# Side-chain swaps in an antibody against a pyruvate kinase

The target was a sequence from the pyruvate kinase of Alkalihalophilus, possibly a single domain of that protein.

Target sequence: MEKYTVDRIEDGQMAVLLKRDDEKISKDVSLDDLPKGISEGDILSIRFDEQGNIVQAKILKVEKEAALKKANDLLEKLRNKNKKS

Its site was built mostly from strands, running through Asp7, Arg8, Glu10, Met14, Val16 and Leu18 and from Ser26 to Ser30. Around these lay a helical turn bearing Asp32 and Asp33, and loops that included Asp11, Glu23, Lys24, Glu40 and Gln51 to Asn53.

The binder was an antibody Fv, which began as follows: VH: DVQLQESGPSLVKPSQTLSLTCSVTGDSITSGIWSWIRKFPGNRLEYMGYVSYQGRILYNPSLKSRISITRDTSKNQYYLDLNSVTTEDTATYYCANRSLSYWGQGTLVTVSA VL: DIVLTQSPATLSVTPGNSVSLSCRASQSVSKSLHWYQQKSHESPRLLIKFTSKLQSGIPSRFSGSGSGTDFTLSINSVETEDFGMYFCQQSSQFPYTFGGGTKLEIK

Co-folded model of the target and the binder:
């Protein structure tokens, strides 16, 4: 199982996946091969067969929520003035 | 719908920098991933690289440190700079979205003394 | 880099006949193999995405098949408007690569 980020969904049919430990590894996959209800920014756990076909894919909700919290905390830390809407 | 248009010089001298602009209409460049592709004489196509909506870049290793892809979100444009060109860089240059479903018209750039 | 080899380099066909164009990959690209048409003085046109997904506005006489390393673009009953260059392209592994093309010409 390898972890990927859904970097982009294009044309309603294609997901751009970036490997989380090496974003130079970028691959395109059909949305038909992924779990329903994926969104940009989702973190996926994927198992590929020897031909590179997706045989198992799972949305990692806990890791997505943790990544969002870290990003929000960093933004608040970088802003030293009251948030302006 | 999305439209892309390349612009820049059609003639560049060896050792100079080839600089091209892609103007995007019908979508914001901050909402997509944008590519440069070139086609050499003899119909060989090469995917050069892209810039993401977050400004992240990925370059074809064959172009190494010669390539730079940048953007100006206020102008809705993204750019190709290719340094130290030779006659082997003579090609038609295309801008396109990431899925390659929208292409510019292409611009021929000739590298000649 | 993944090399895509297209054959034949040139294919002459009488309109009304059917043809198949081959694309072979140096290693598996799974289903991430796409087909483009390029007519003279035009930009490439996406025909088929992910091996067999016919794109909107593309005539149904075009179809794609294959998997892993061996892929085919089929055109049933070729029409005069179909002549031009055909390229395959993979996006399974960066750098993404194109085949050398097949020229479809009327004869």
């Amino acid at each position: 199982m390898e972890k990927y980020t859904v970097d982009r969904i294009e044309d309603g049919q294609m997901a751009v996946l970036l490997k989380r430990d090496d974003e130079k590894i970028s691959k395109d996959v059909s949305l038909d091969d992924l779990p329903k209800g994926i969104s940009e920014g989702d973190i996926l756990s994927i198992r590929f067969d020897e031909q590179g076909n997706i045989v198992q894919a799972k949305i990692l909700k806990v890791e997505k929520e943790a990544a969002l919290k870290k990003a929000n905390d960093l933004l608040e830390k970088l802003r030293n003035k009251n948030k302006k809407s | 719908d999305v439209q892309l248009q390349e612009s820049g010089p059609s003639l560049v001298k060896p050792s100079q920098t080839l600089s091209l602009t892609c103007s995007v209409t019908g979508d914001s460049i901050t909402s997509g991933i944008w590519s440069w592709i070139r086609k050499f004489p003899g119909n060989r196509l090469e995917y050069m690289g892209y810039v993401s909506y977050q400004g992240r870049i990925l370059y074809n290793p064959s172009l190494k440190s010669r390539i730079s892809i940048t953007r100006d979100t206020s102008k809705n444009q993204y750019y190709l700079d290719l340094n130290s060109v030779t006659t082997e860089d003579t090609a038609t240059y295309y801008c396109a979205n990431r899925s390659l479903s929208y292409w510019g018209q292409g611009t021929l750039v000739t590298v000649s003394a | 880099d993944i090399v895509l080899t297209q054959s034949p380099a040139t294919l002459s066909v009488t309109p009304g006949n059917s043809v198949s164009l081959s694309c072979r990959a140096s290693q598996s690209v799974s289903k991430s193999l796409h087909w483009y048409q390029q007519k003279s003085h035009e930009s490439p046109r996406l025909l088929i995405k992910f091996t067999s997904k016919l794109q909107s506005g593309i005539p149904s006489r075009f179809s794609g098949s294959g998997s892993g390393t061996d892929f085919t673009l089929s055109i049933n009953s070729v029409e005069t408007e179909d002549f031009g260059m055909y390229f395959c392209q993979q996006s399974s592994q960066f750098p993404y690569t194109f085949g050398g093309g097949t020229k479809l010409e009327i004869k």

Antibody residues carry the prefix H: or L: for the heavy or light chain, and unprefixed residues belong to the target. Numbering is sequential along each chain, without a standard antibody scheme. Each candidate was compared with the parent sequence, meaning the best design up to that point. Nothing was measured at the bench: all structures and effects on binding were computed.

## H:I33G

The H:I33G variant showed essentially unchanged predicted binding. In CDR-H1, H:Ile33 had rested against Arg8, whereas glycine, lacking a side chain, only grazed Glu10. The contact between L:Lys49 and Gln13 also disappeared. Isoleucine apparently contributed little here, but removing it brought no gain, and the starting design remained the parent sequence.

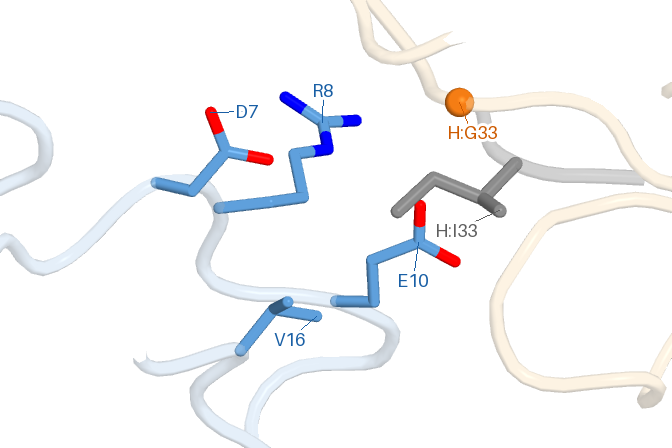
H:I33G near Asp7, Arg8, Glu10 and Val16, with the old side chain gray, the new one orange and target residues blue. The close-ups each come from a single predicted structure, whose polar contacts are dashed; the text goes by what most predictions agree on, which may be fewer bonds.

## H:I33H/H:Q54R/L:S91T

Next to the parent sequence, the H:I33H/H:Q54R/L:S91T variant was predicted to bind better. H:His33 kept the contact with Arg8 and also lay against Asp7, hydrogen bonding to it. In CDR-H2, H:Gln54 had scarcely reached Asp7, but arginine formed a salt bridge with it. In CDR-L3, L:Thr91 reproduced the serine's contacts with Asp28.

H:Tyr53 lost its bond to the Asp7 backbone, and H:Arg98 stopped leaning on Glu10. Better pairing with the Asp7 carboxylate plausibly outweighed these losses, although no single swap could be credited. All three were carried forward.

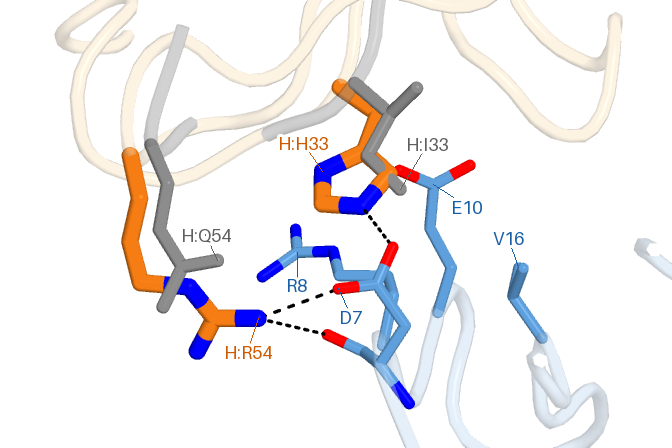
H:I33H and H:Q54R beside Asp7, Arg8, Glu10 and Val16.

## H:L58I

With H:L58I, predicted affinity worsened sharply. H:Leu58 in CDR-H2 had lain against Lys24, while isoleucine made only a glancing contact with Glu23. H:Tyr53 regained its bond to the Asp7 backbone, but L:Tyr96 lost one to the Ser26 backbone. Isoleucine branches closer to the main chain than leucine, which probably made it the wrong shape to reach Lys24. Leucine stayed.

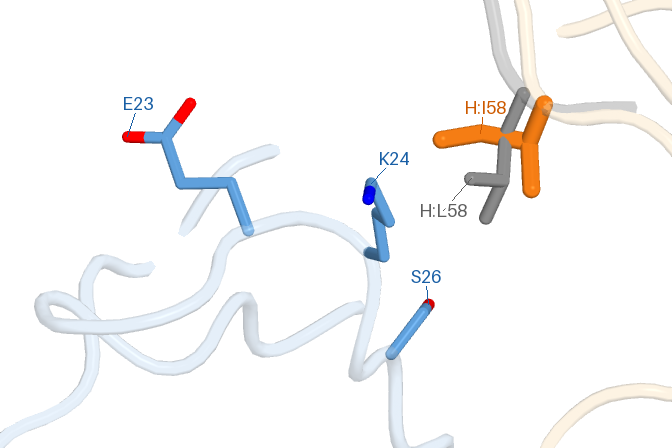
H:L58I with Glu23, Lys24 and Ser26.

## H:R56F

The H:R56F variant showed improved binding in the model. H:Arg56 in CDR-H2 had formed a salt bridge with Glu23, and phenylalanine instead settled against both Leu18 and Glu23. An exposed ion pair often yields little, because both charges already interact well with water. Covering the nonpolar Leu18 was probably worth more, and this candidate became the parent sequence.

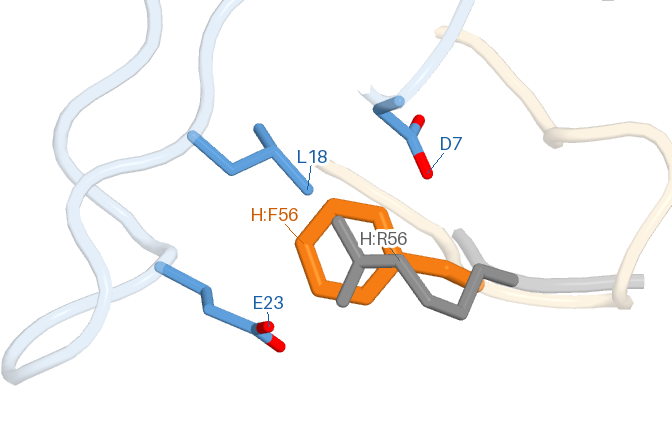
H:R56F with Asp7, Leu18 and Glu23.

## L:K49R

Compared with the parent sequence, L:K49R was expected to bind worse. The framework residue L:Lys49 had simply touched Gln13, whereas arginine hydrogen bonded to it and formed a salt bridge with Asp11. However, H:Asn97 and H:Arg98 lost their hydrogen bonds to Glu10, and H:Ser99 no longer sat snugly against it. The new contacts seemed to come at the expense of CDR-H3, so lysine was retained.

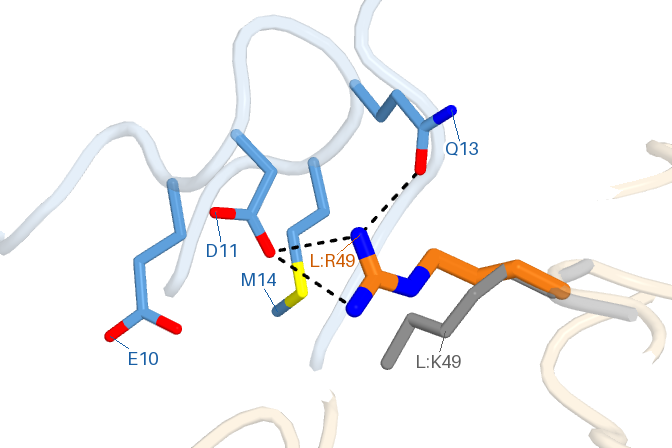
L:K49R near Glu10, Asp11, Gln13 and Met14.

## L:S28L

For L:S28L, computed affinity fell steeply. L:Ser28 in CDR-L1 had touched Gln51 and hydrogen bonded to its backbone; leucine kept the touch but had no hydroxyl for the bond. The heavy chain also shifted, gaining contacts with Val16, Ser26 and Asp7 while losing others with Glu40, Leu18 and Glu10. The small polar residue may have helped set the placement of the whole Fv, and it was kept.

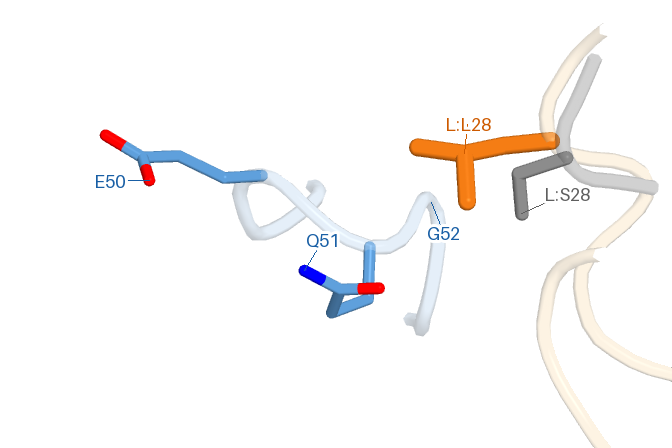
L:S28L beside Glu50, Gln51 and Gly52.

## H:H33K

The H:H33K variant showed greatly reduced predicted binding. H:His33 had bonded to Asp7 and rested against Arg8, but with lysine the model could not place the antibody reliably. Although a positive charge might have suited Asp7, it would also have sat near Arg8. Repulsion was therefore a possible cause, though no contacts were available to confirm it. Histidine remained.

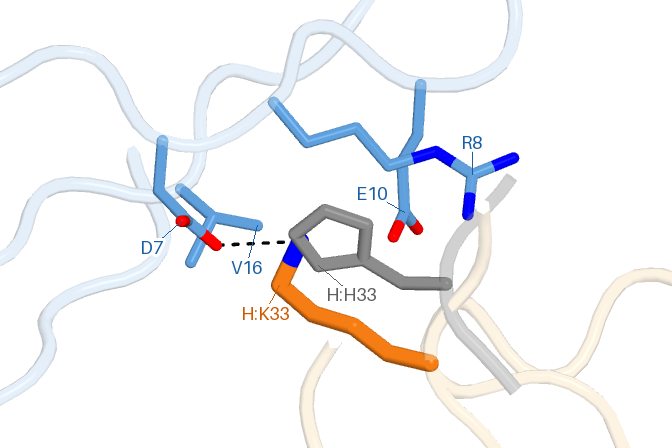
H:H33K among Asp7, Arg8, Glu10 and Val16.

## H:R98A

Against the parent sequence, H:R98A was predicted to bind far worse. H:Arg98 in CDR-H3 had spanned the strands, bonding to Glu10 through its backbone, lying over Val16 and forming a salt bridge with Asp28. Alanine offered neither the reach nor the charge, and no dependable complex emerged. This arginine, evidently an anchor, was preserved.

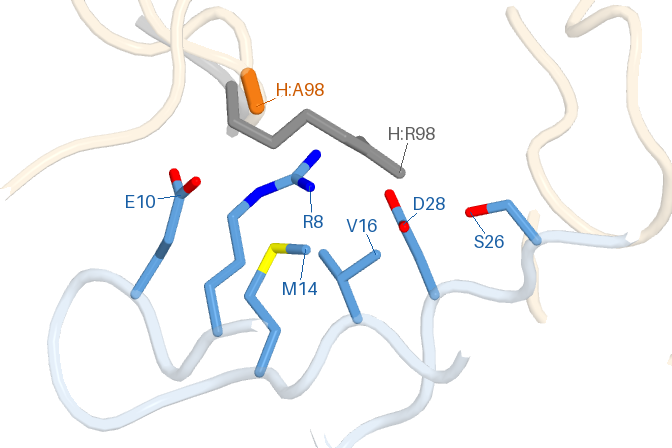
H:R98A with Arg8, Glu10, Met14, Val16, Ser26 and Asp28.

## H:H33K/L:S30I/L:S32A

With H:H33K/L:S30I/L:S32A, modelled affinity dropped heavily, and the binding arrangement became uncertain. In the parent's CDR-L1, L:Ser30 had nestled against Gly52 and Asn53 and bonded to the latter, while L:Ser32 bonded to the Asp28 backbone. Both hydroxyls were now gone. Yet H:H33K alone had caused a similar collapse, so the light-chain swaps could not be judged. None was adopted.

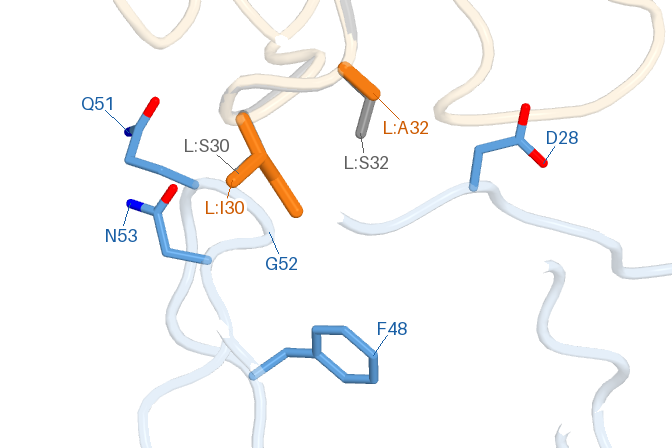
L:S30I and L:S32A laid onto the parent's pose, near Asp28, Phe48 and Gln51 to Asn53.

## L:Y96S

The L:Y96S variant showed stronger predicted binding. L:Tyr96 in CDR-L3 had pressed against Ser26 and hydrogen bonded to both its side chain and its backbone. Serine made no lasting contact with the target, and the bonds from H:His33 to Asp7 and from L:Thr91 to the Asp28 side chain also vanished.

The contacts did not explain the gain, though removing a bulky ring may have let neighboring loops settle more comfortably. This candidate became the parent sequence.

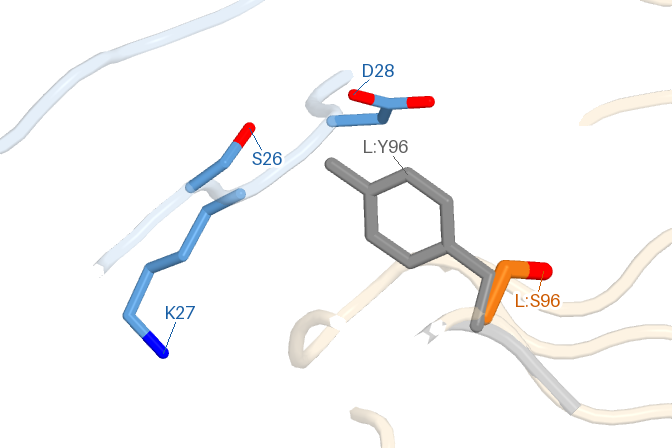
L:Y96S facing Ser26, Lys27 and Asp28.

## L:S30F

Relative to the new parent sequence, L:S30F was computed to bind much more weakly. Phenylalanine still touched Asn53 but gave up the serine's hydrogen bond to it and the contact with Gly52. L:Ser28 loosened against Gln51, and H:Asn97 and H:Arg98 lost their bonds to Glu10. A large ring probably fitted poorly against this polar loop, and serine stayed.

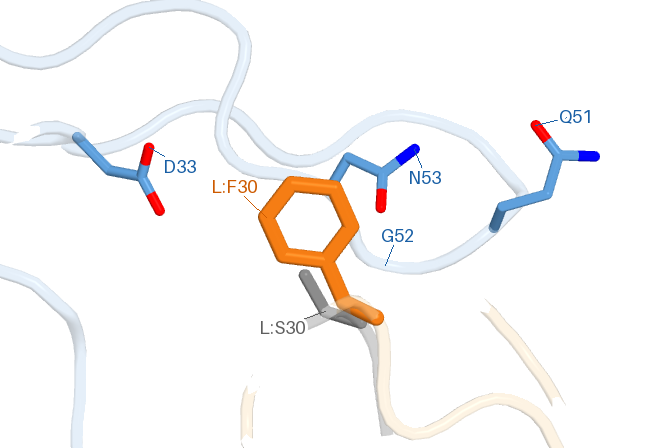
L:S30F with Asp33, Gln51, Gly52 and Asn53.

## H:H33E/H:S99A/L:T91S

For H:H33E/H:S99A/L:T91S, predicted affinity declined. H:Glu33 kept the histidine's contact with Arg8 but put a negative charge close to Asp7 and Glu10. In CDR-H3, H:Ala99 retained its backbone bond and contact with Glu10, but lost the serine's side-chain bonds to Glu10 and Asp11 and its contact with Met14. L:Ser91 restored a hydrogen bond to Asp28.

Elsewhere, H:Asn97 and H:Arg98 lost their Glu10 bonds, and L:Lys49 left Gln13. Repulsion and the missing hydroxyl were both plausible causes, but could not be separated. The candidate was set aside.

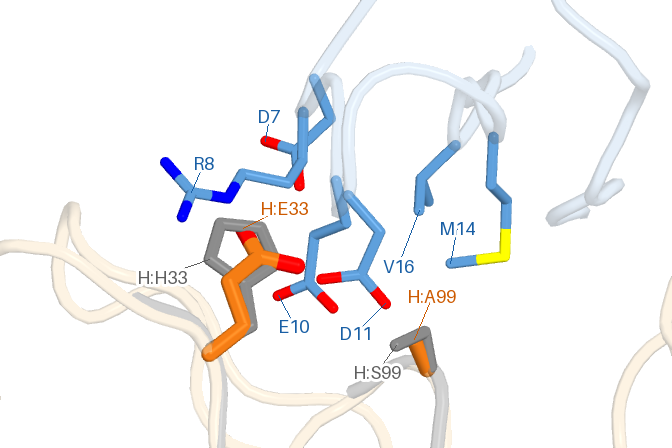
H:S99A and H:H33E with Asp7, Arg8, Glu10, Asp11, Met14 and Val16.

## H:Y53S

The H:Y53S variant showed about the same predicted binding as the parent sequence. H:Tyr53 in CDR-H2 had by now been lying against Glu40 and hydrogen bonding to it, while serine found no stable partner. That interaction appeared dispensable, perhaps because water could serve Glu40 equally well. With nothing gained, tyrosine stayed.

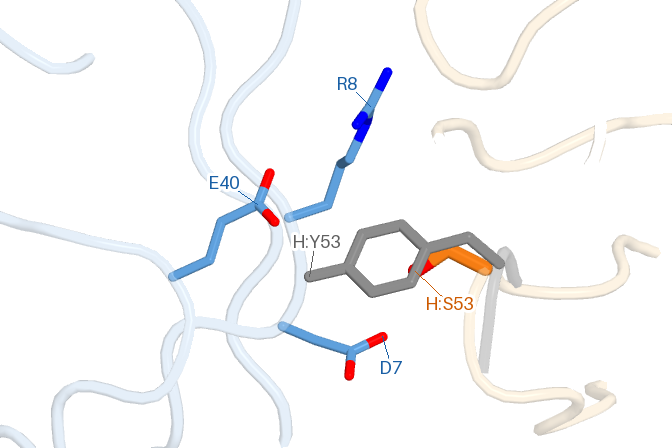
H:Y53S near Asp7, Arg8 and Glu40.

## H:Y53N/L:F50Y/L:T91N

Beside the parent sequence, H:Y53N/L:F50Y/L:T91N was expected to bind far worse, and it yielded no trustworthy placement. L:Phe50 in CDR-L2 had fitted against Met14, Asp28, Val29 and Ser30, where an added hydroxyl might have been crowded or buried without a partner. Asparagine might also have disturbed the backbone pairing of L:Thr91 with Asp28. Since H:Tyr53 had tolerated replacement by serine, the light-chain swaps were likelier suspects, though neither was isolated. All three were dropped.

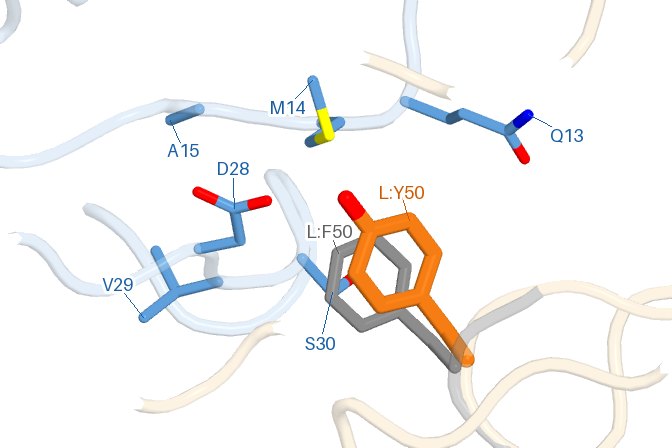
L:F50Y laid onto the parent's pose, with Gln13 to Ala15 and Asp28 to Ser30.

## L:S92E

With L:S92E, computed affinity worsened greatly. L:Ser92 in CDR-L3 had used its backbone to hydrogen bond with Lys27, and glutamate replaced this with a salt bridge. H:His33 and H:Arg98 gained bonds to Asp7 and Ser26, and L:Lys53 drew closer to Asp32, but heavy-chain packing against Asp7, Leu18 and Glu10 loosened. The ion pair may have cost too much in overall fit, especially on an acidic surface. Serine was kept.

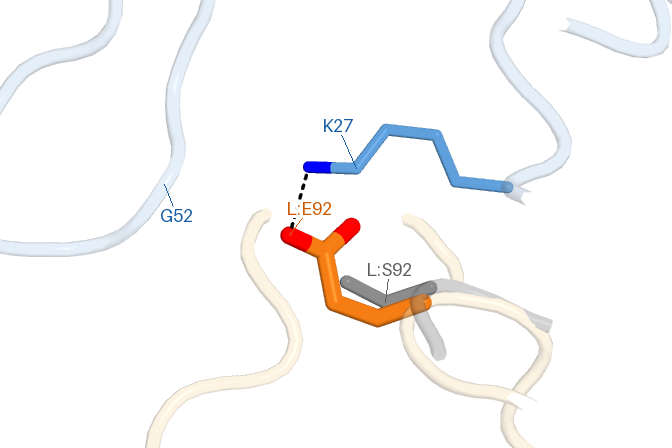
L:S92E beside Lys27 and Gly52.

## H:R54W

The H:R54W variant showed severely reduced predicted binding, with no well-defined complex. Tryptophan could not reproduce the salt bridge from H:Arg54 to Asp7. Because the neutral glutamine had supported a complex earlier, lost charge was probably only part of the explanation, and the rigid ring may also have lacked room. Arginine remained.

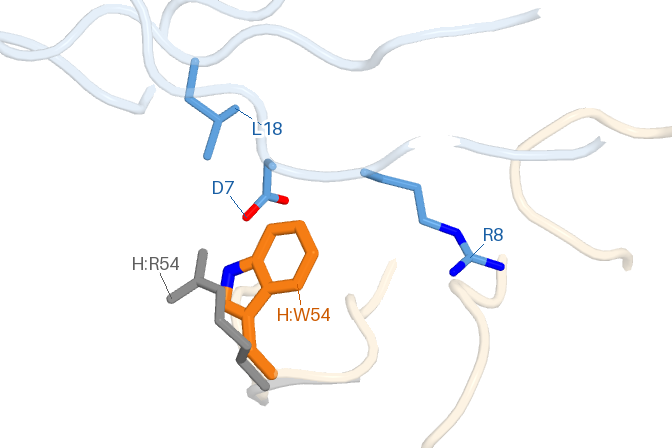
H:R54W laid onto the parent's pose, near Asp7, Arg8 and Leu18.

## H:S31I/H:S99D/L:K31R

Next to the parent sequence, H:S31I/H:S99D/L:K31R was modelled as binding far worse, and its position on the target was unresolved. H:Ser31 had made a backbone bond to Arg8, H:Ser99 had bonded to Glu10 and Asp11, and L:Lys31 had paired with Asp33. Placing aspartate beside two carboxylates was the most obvious liability, although the other swaps could have contributed. The parent sequence was retained.

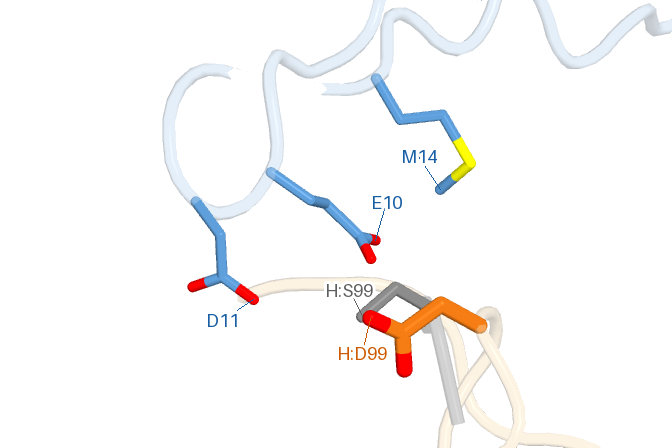
H:S99D with Glu10, Asp11 and Met14.

## The resulting design

The best design overall carried H:I33H/H:Q54R/H:R56F/L:S91T/L:Y96S. It was predicted to bind far better than the starting antibody, and its modelled interface was confident.

Final sequence: VH: DVQLQESGPSLVKPSQTLSLTCSVTGDSITSGHWSWIRKFPGNRLEYMGYVSYRGFILYNPSLKSRISITRDTSKNQYYLDLNSVTTEDTATYYCANRSLSYWGQGTLVTVSA VL: DIVLTQSPATLSVTPGNSVSLSCRASQSVSKSLHWYQQKSHESPRLLIKFTSKLQSGIPSRFSGSGSGTDFTLSINSVETEDFGMYFCQQTSQFPSTFGGGTKLEIK

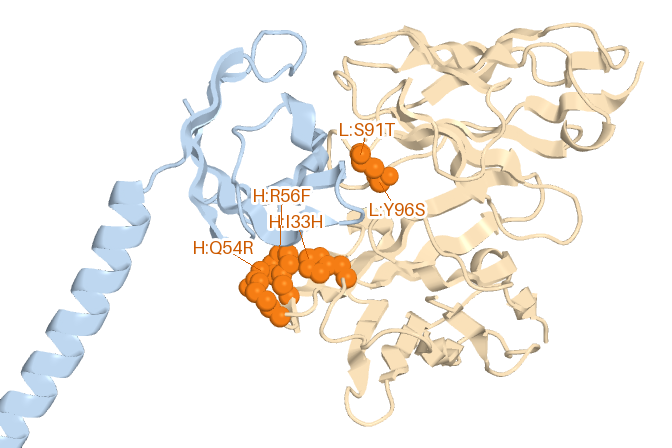
The whole final complex, with the target pale blue, the binder pale orange and side chains that differ from the start as orange spheres.

## What the target wants from a binder

The predictions favored a firm hold on the acidic center of the site. H:Arg98 supplied a long, positive side chain reaching over Val16 to Asp28, while H:Asn97, H:Ser99 and H:Ser101 offered neutral hydrogen-bonding groups to Glu10 and Asp11. Near Asp7, the favored combination was H:Arg54 with H:His33. Nonpolar surfaces suited H:Phe56 at Leu18 and H:Leu58 along Lys24; L:Phe50 covered Met14 and Val29, though it was never varied alone.

On the light chain, the predictions preferred small polar residues: L:Ser28 and L:Ser30 against the Gln51 to Asn53 loop, L:Ser92 beside Lys27, and L:Ser96 in place of tyrosine. Backbone bonds from L:Thr91 to Asp28 and L:Phe94 to Ser26 also tied CDR-L3 to the target strand. The ring of H:Tyr53 appeared optional.

The predictions disfavored lysine at H:33, tryptophan at H:54, isoleucine at H:58 and large nonpolar groups at L:28 or L:30. Acidic residues facing Asp7, Glu10 or Asp11 also looked unfavorable, although that evidence came only from combined swaps. Finally, the new salt bridges from L:Arg49 and L:Glu92 accompanied weaker predicted binding, which suggested that an added contact was worth having only if the surrounding fit survived.